Client: The target is a DUF6578 domain-containing protein from Rhodococcus: MRHRFTEPTPVDSTVEIVTVFIPCWEIECCAPPPRVGECSTWQLLDHETVDGHTVGTAHGGRRITATVTGTVLSVRLVTHDYREDEDGVWKPVPGSASLTRMFRSPRWFRGAEAFVHGRASRAQSGVLVELAVSADGVVPDVEDAAEFVFLADL

The starting minibinder is: MNIEKLAEEVLKEIKFKKIGDEIFVKLGGELLPLPRDKAKAERVIIYIIRKYLAAKGASKKEQDEVLKAVAKEVRKRFKEFLERVEKQ

Backbone model:
């Protein structure tokens, strides 16, 4: 007789999509570049956003509202116009973002160095990362993928 | 490029700041938060110095030379800064 398809999936393991902005300096300095399909962990900063997105860090020791671990579903490069403030600090101009979808974050971001010599008109600020996070607190089994990324970067 | 001059510029311009309950390093138009973990904080400090030197046109090798030249003094200043912050 005809084979049956496997019928309905088991009881729903809910997955939440968490979108986090990762500043370029986090990746350039110290954190592994996020890559689609790999596990990623970020500490979410309290009351700090870029274009309405919560900012994430790998460094700790700051006002953290939560730590999220999940599978990277998307990586989008964020490019902004920049303006120097009165204290000499270069800041992204709100609302000037353009987004470019990528499979993995760059390791080095274009234009980050220009800030020291003067006005940068347009520079890569970091990445937006969508994470699939299990709502019951179970981290998807992607530790092998994270280890693979570190080894590949060596 | 003149390593001694670059080292002097780094030491002249680098600043550590406390803003609220957080600490930061400032150099060359960048203001970066420093984690409480000293090893992680040192990596951020090295990063901001390398970024500053790269923007000045220094090669990786020249950056290494400048870092060697400033390391002791930068560590000393960072340690002294942390001691002041802990007393507050």
């Amino acid at each position: 007789m005809r084979h049956r398809f496997t019928e309905p999936t088991p009881v729903d393991s809910t997955v939440e999509i968490v979108t986090v902005f990762i500043p370029c300096w986090e990746i350039e300095c110290c954190a592994p570049p996020p890559r689609v399909g790999e596990c990623s962990t970020w500490q979410l900063l309290d009351h700090e956003t870029v274009d309405g997105h919560t900012v994430g860090t790998a460094h700790g020791g700051r006002r953290i509202t939560a730590t999220v671990t999940g599978t990277v579903l998307s990586v989008r490069l964020v490019t902004h116009d920049y303006r120097e403030d009165e204290d000499g600090v270069w800041k992204p101009v709100p609302g000037s973002a353009s987004l470019t979808r990528m499979f993995r974050s760059p390791r080095w971001f274009r234009g980050a160095e220009a800030f020291v010599h003067g006005r940068a008109s347009r520079a890569q600020s970091g990445v937006l990362v969508e994470l699939a996070v299990s709502a019951d607190g179970v981290v998807p089994d992607v530790e092998d993928a994270a280890e693979f990324v570190f080894l590949a970067d060596l | 490029m003149n390593i001694e001059k670059l080292a002097e510029e780094v030491l002249k311009e680098i600043k550590f700041k406390k803003i609220g309950d957080e600490i930061f390093v400032k150099l060359g138009g960048e203001l970066l938060p420093l984690p409480r973990d000293k090893a992680k904080a040192e990596r951020v400090i090295i990063y901001i110095i390398r970024k500053y030197l790269a923007a000045k046109g220094a090669s990786k090798k020249e950056q290494d030379e400048v870092l060697k030249a400033v390391a002791k003094e930068v560590r000393k200043r960072f340690k002294e800064f942390l001691e002041r912050v802990e007393k507050q």

Consultant: All structures and binding changes here are computed predictions, not experimental observations.

Client: The binder's Arg43, in helix 2, grazes target Cys29 and Cys30. True or false: with p.Arg43Lys, predicted binding falls below the starting parent's.

Consultant: True, it falls sharply, and no reliable complex emerges. Lysine keeps the charge, and such faint contacts don't explain the loss.

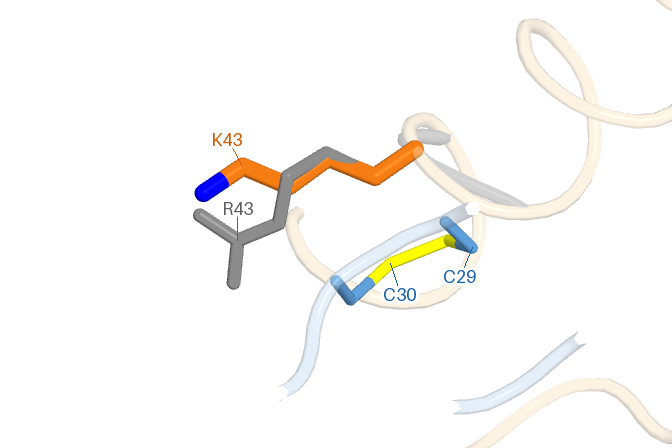
p.Arg43Lys on the parent's pose near target Cys29 and Cys30, with the old side chain gray, the new orange and target residues blue. In every panel, a dashed line is a polar contact in that particular model; the description keeps to bonds found in a majority of the models.

Client: Binder Lys60, in helix 3, has no lasting target contact. Does p.Lys60Glu reduce predicted affinity?

Consultant: Yes, greatly. The binder's placement becomes uncertain. Reversing the charge might disturb its own helices or repel this acidic target from a distance.

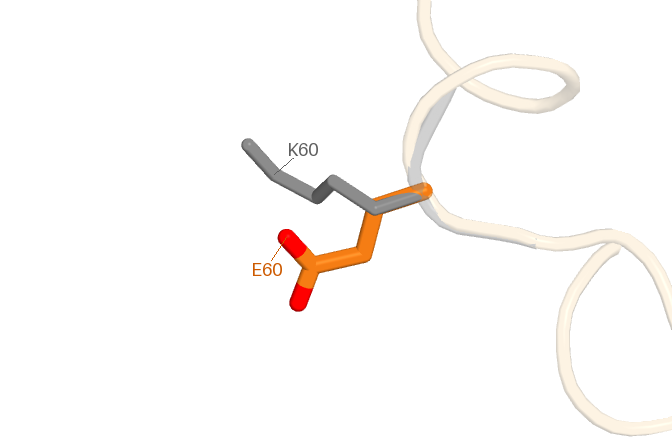
p.Lys60Glu on the parent's pose, with no target residue close enough to show.

Client: Binder Lys26, in strand 2, hydrogen-bonds to target Asp87's backbone. Is p.Lys26Asn modelled as stronger or weaker than the parent?

Consultant: Much weaker, with no dependable docking. Asparagine is probably too short to reach that backbone.

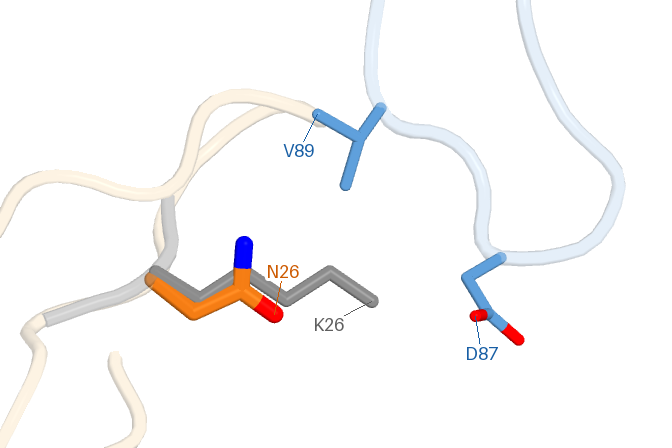
p.Lys26Asn on the parent's pose, with target Asp87 and Val89.

Client: Binder Leu32, in strand 3, rests against target Trp25. Does p.Leu32Phe outperform the parent?

Consultant: No, it is predicted to underperform badly, with no settled binding mode. The space beside Trp25 may fit leucine but not a rigid ring.

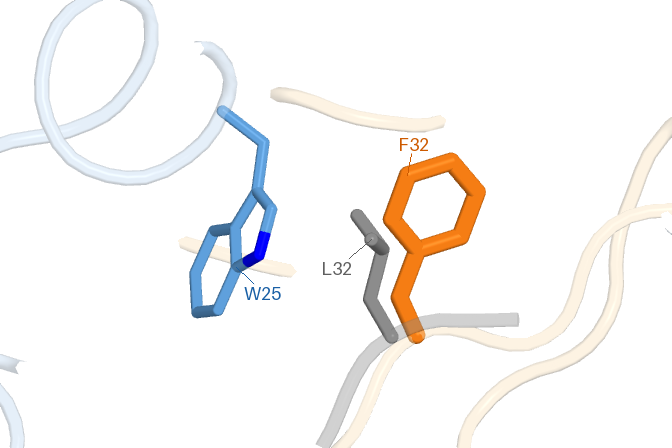
p.Leu32Phe on the parent's pose, with target Trp25.

Client: I only have budget for predicted improvements. Does p.Leu31Gly qualify? That strand 3 leucine lies against target Val89.

Consultant: It doesn't; computed binding plunges and the arrangement becomes unclear. Glycine removes the hydrophobic side chain and probably loosens the strand.

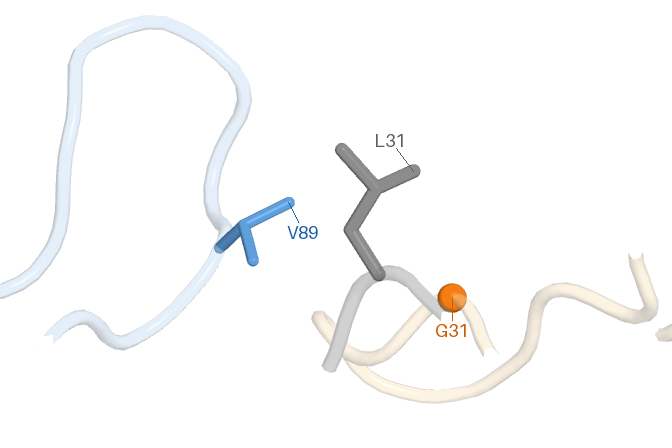
p.Leu31Gly, with target Val89.

Client: Binder Ala54, in helix 2, brushes target Glu113. True or false: p.Ala54Gln is expected to bind less well than the parent.

Consultant: True, far less well. Gln54 finds no stable partner, and neighboring binder Ala55 loses its packing against Glu113. The longer side chain may keep the helix from seating closely.

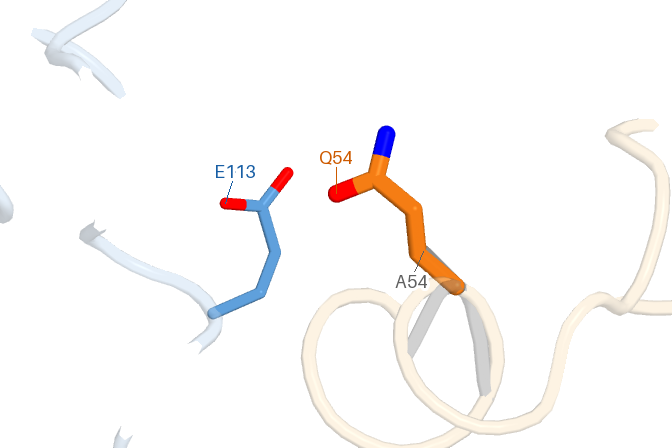
p.Ala54Gln and target Glu113, with the parent laid onto the mutant's pose.

Client: Binder Lys56, also in helix 2, makes no persistent target contact. Does p.Lys56Arg reduce predicted affinity?

Consultant: No, it leaves it about as is, so the parent stays. Arginine also makes no lasting contact, which may explain the tolerance. Elsewhere, binder Lys26 picks up target Val89, without evident benefit.

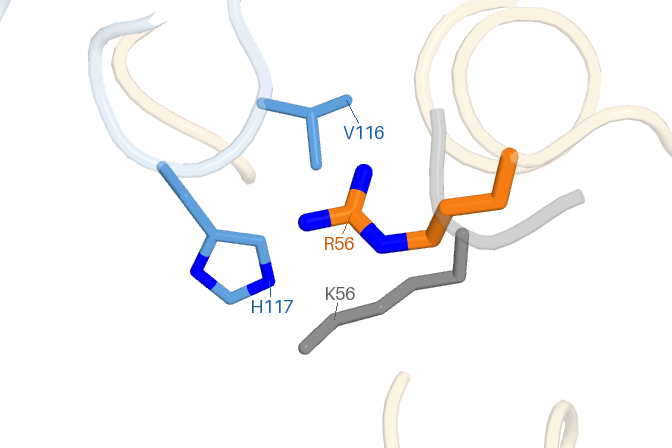
p.Lys56Arg, with target Val116 and His117.

Client: Binder Pro33, in strand 3, nestles against target Trp25 and Arg62. Which better describes p.Pro33Trp in the predictions: stronger or weaker?

Consultant: Weaker by a wide margin, with no trustworthy complex. Tryptophan probably overfills the site, and proline's backbone restraint is lost.

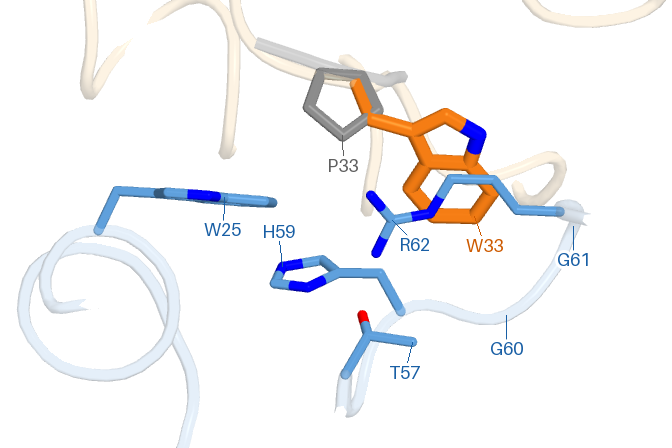
p.Pro33Trp on the parent's pose, with target Trp25, His59 and Arg62.

Client: Binder Tyr47, in helix 2, contacts target Trp25, Glu28 and Cys29, and hydrogen-bonds to Glu28. Does p.Tyr47Asn outperform the parent?

Consultant: No, its modelled binding is far poorer and its position unresolved. Asparagine can hydrogen-bond, but likely lacks the reach and broad surface to replace the ring.

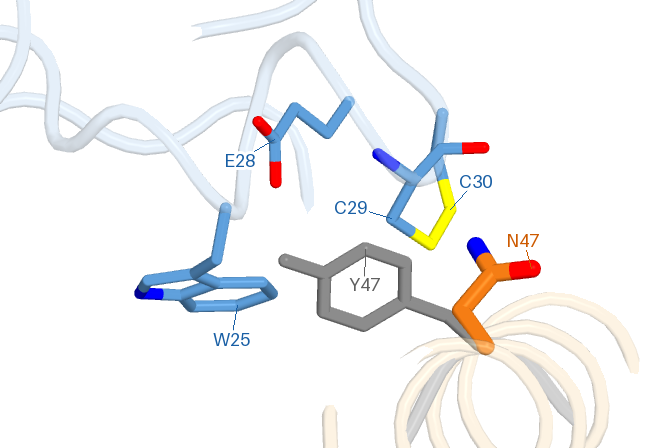
p.Tyr47Asn on the parent's pose, with target Trp25, Glu28 and Cys29.

Client: Binder Glu30, in strand 3, skims target Ala112 and Phe115. Does p.Glu30Val earn a place in my budget?

Consultant: It does; predicted binding goes up, and this becomes the parent. Val30 packs against Phe115, and binder Lys26 gains contact with target Val89. Valine favors strands and probably suits this nonpolar patch better than a charge does. The same Lys26 contact brought no gain with p.Lys56Arg, which points to valine's own contribution.

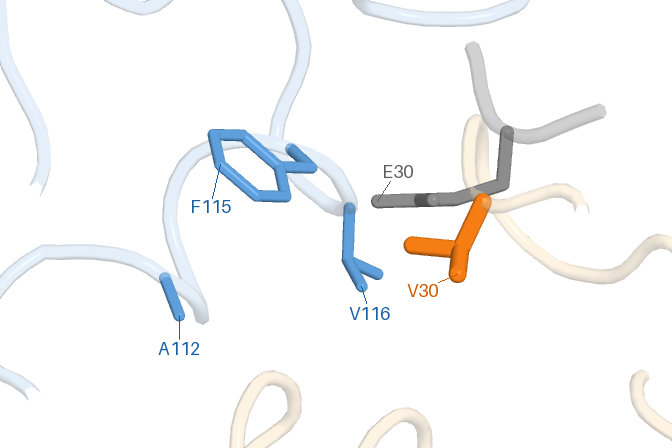
p.Glu30Val, with target Ala112, Phe115 and Val116.

Client: In this parent, binder Arg43 leans on target Cys30. True or false: p.Arg43Thr weakens predicted binding.

Consultant: False; it binds about as well in the prediction, and we keep arginine. Threonine only grazes target Cys29, Cys30 and Phe150. A positive charge seems dispensable here, leaving lysine's poor showing in the earlier parent unexplained.

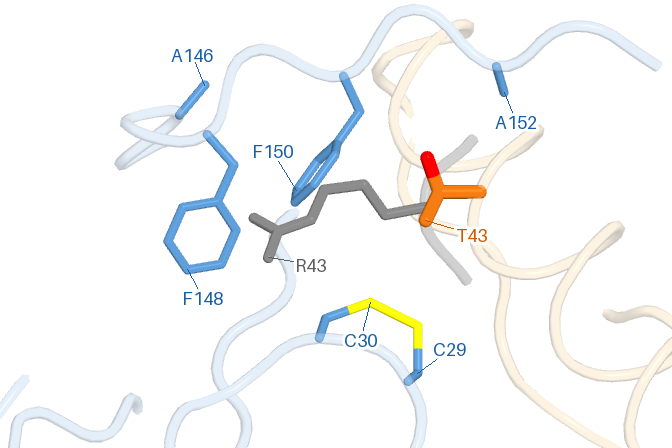
p.Arg43Thr, with target Cys29, Cys30 and Phe150.

Client: Binder Glu22, in strand 2, forms a salt bridge with target Arg62. Does p.Glu22Trp reduce computed affinity?

Consultant: Yes, severely, leaving no convincing bound structure. Tryptophan cannot supply the opposite charge, and its bulk may crowd the target's loop.

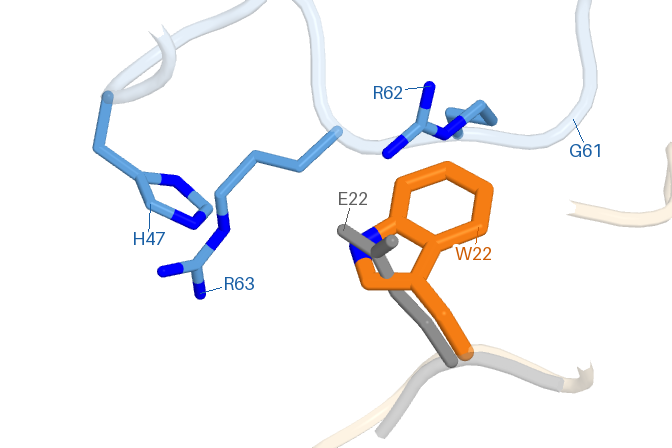
p.Glu22Trp on the parent's pose, with target His47, Gly61, Arg62 and Arg63.

Client: Binder Arg36, in a loop, lightly touches target Gly61. Is p.Arg36Lys predicted to be stronger or weaker than the parent?

Consultant: Stronger, so it is carried forward alongside Val30. Lys36 settles against target Phe148, while binder Lys56 gains contact with target Val116. Lysine's slim, flexible chain may lie along the aromatic ring more easily than arginine with its broad tip.

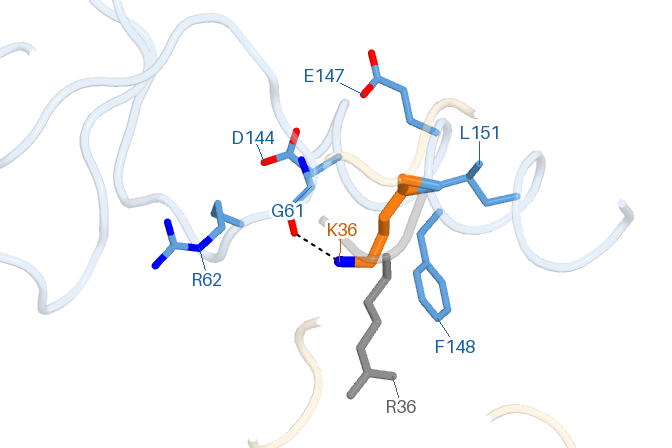
p.Arg36Lys, with target Gly61, Glu147, Phe148 and Leu151.

Client: Binder Leu31 still sits against target Val89. Does p.Leu31Phe outperform the new parent?

Consultant: No, it underperforms in the prediction. Phenylalanine keeps the Val89 contact, but binder Lys56 loses target Val116. Together with the glycine mutant, this suggests the site prefers a medium-sized hydrophobic side chain.

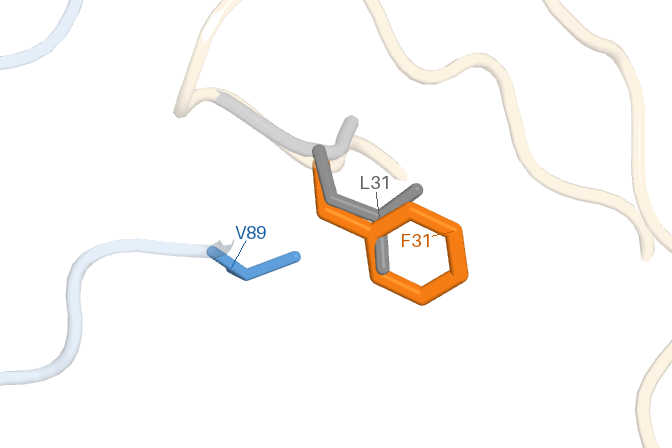
p.Leu31Phe, with target Val89.

Client: The binder's loop residue Lys36 rests on target Phe148. If I fund only predicted gains, does p.Lys36Tyr qualify?

Consultant: It doesn't; expected binding drops steeply. Tyrosine misses Phe148 and merely brushes target Gly61, as arginine did. Lacking both flexibility and positive charge may be why it fares so poorly.

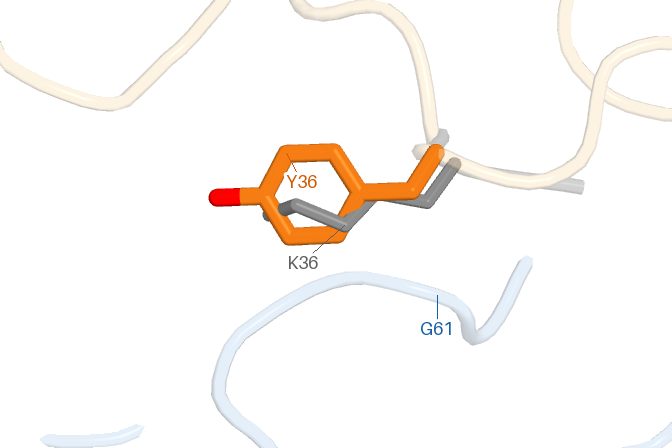
p.Lys36Tyr and target Gly61, with the parent laid onto the mutant's pose.

Client: Binder Tyr52, in helix 2, presses against target Val116. True or false: with p.Tyr52Trp, modelled binding falls short of the parent's.

Consultant: False; it is predicted to bind about equally, so tyrosine stays. Tryptophan keeps the Val116 contact, though the binder shifts position. Either ring appears able to cover that valine.

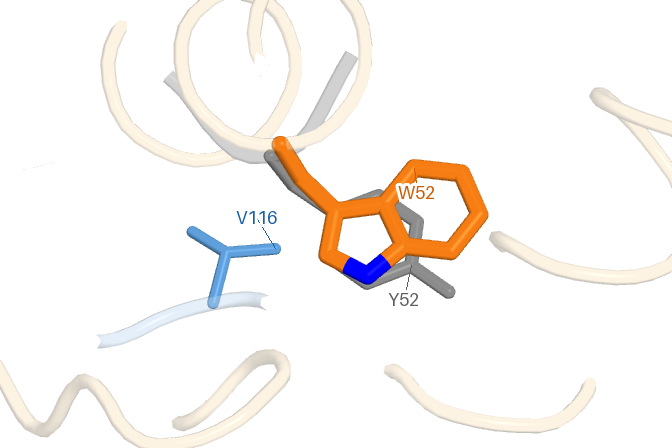
p.Tyr52Trp, with target Val116.

Client: Which design is best overall?

Consultant: The one carrying p.Glu30Val and p.Arg36Lys, predicted to bind far better than the start, with a confidently modelled interface: MNIEKLAEEVLKEIKFKKIGDEIFVKLGGVLLPLPKDKAKAERVIIYIIRKYLAAKGASKKEQDEVLKAVAKEVRKRFKEFLERVEKQ

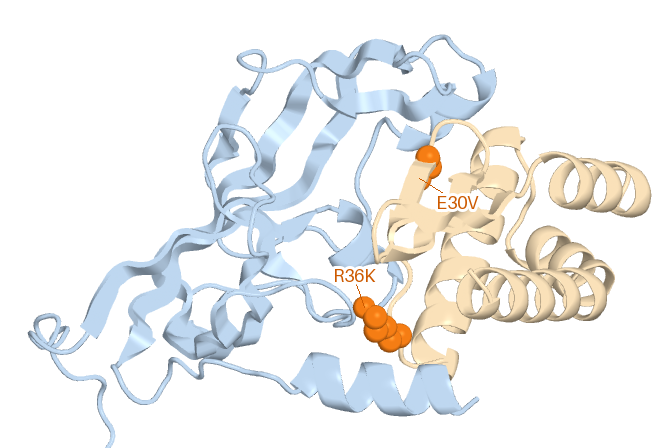
The final complex, with the target pale blue, the binder pale orange and the mutated side chains as orange spheres.

Client: What does this target want from a binder?

Consultant: The predictions favor close-fitting packing around target Trp25, supplied by binder Leu32, Pro33, Val44 and Tyr47, whose hydroxyl can also reach target Glu28. They favor medium-sized aliphatic residues at binder positions 30 and 31, facing target Phe115 and Val89, and a flexible lysine at 36 against target Phe148. Either tyrosine or tryptophan at 52 covers target Val116, while small alanines at 54 and 55 appear to let the helix approach target Glu113.

The polar anchors pair binder Glu22 with target Arg62, and binder Lys26 with target Asp87's backbone. Untested by mutation, binder Gly29 hydrogen-bonds to target Trp90 backbone to backbone, and binder Lys51 forms a salt bridge with target Glu28.

The predictions disfavor new aromatic rings at binder positions 22, 31, 32, 33 and 36, shortening Lys26, Leu31 or Tyr47, and enlarging Ala54. They also disfavor lysine at 43 and glutamate at 60, so having few target contacts does not make a position safe to change.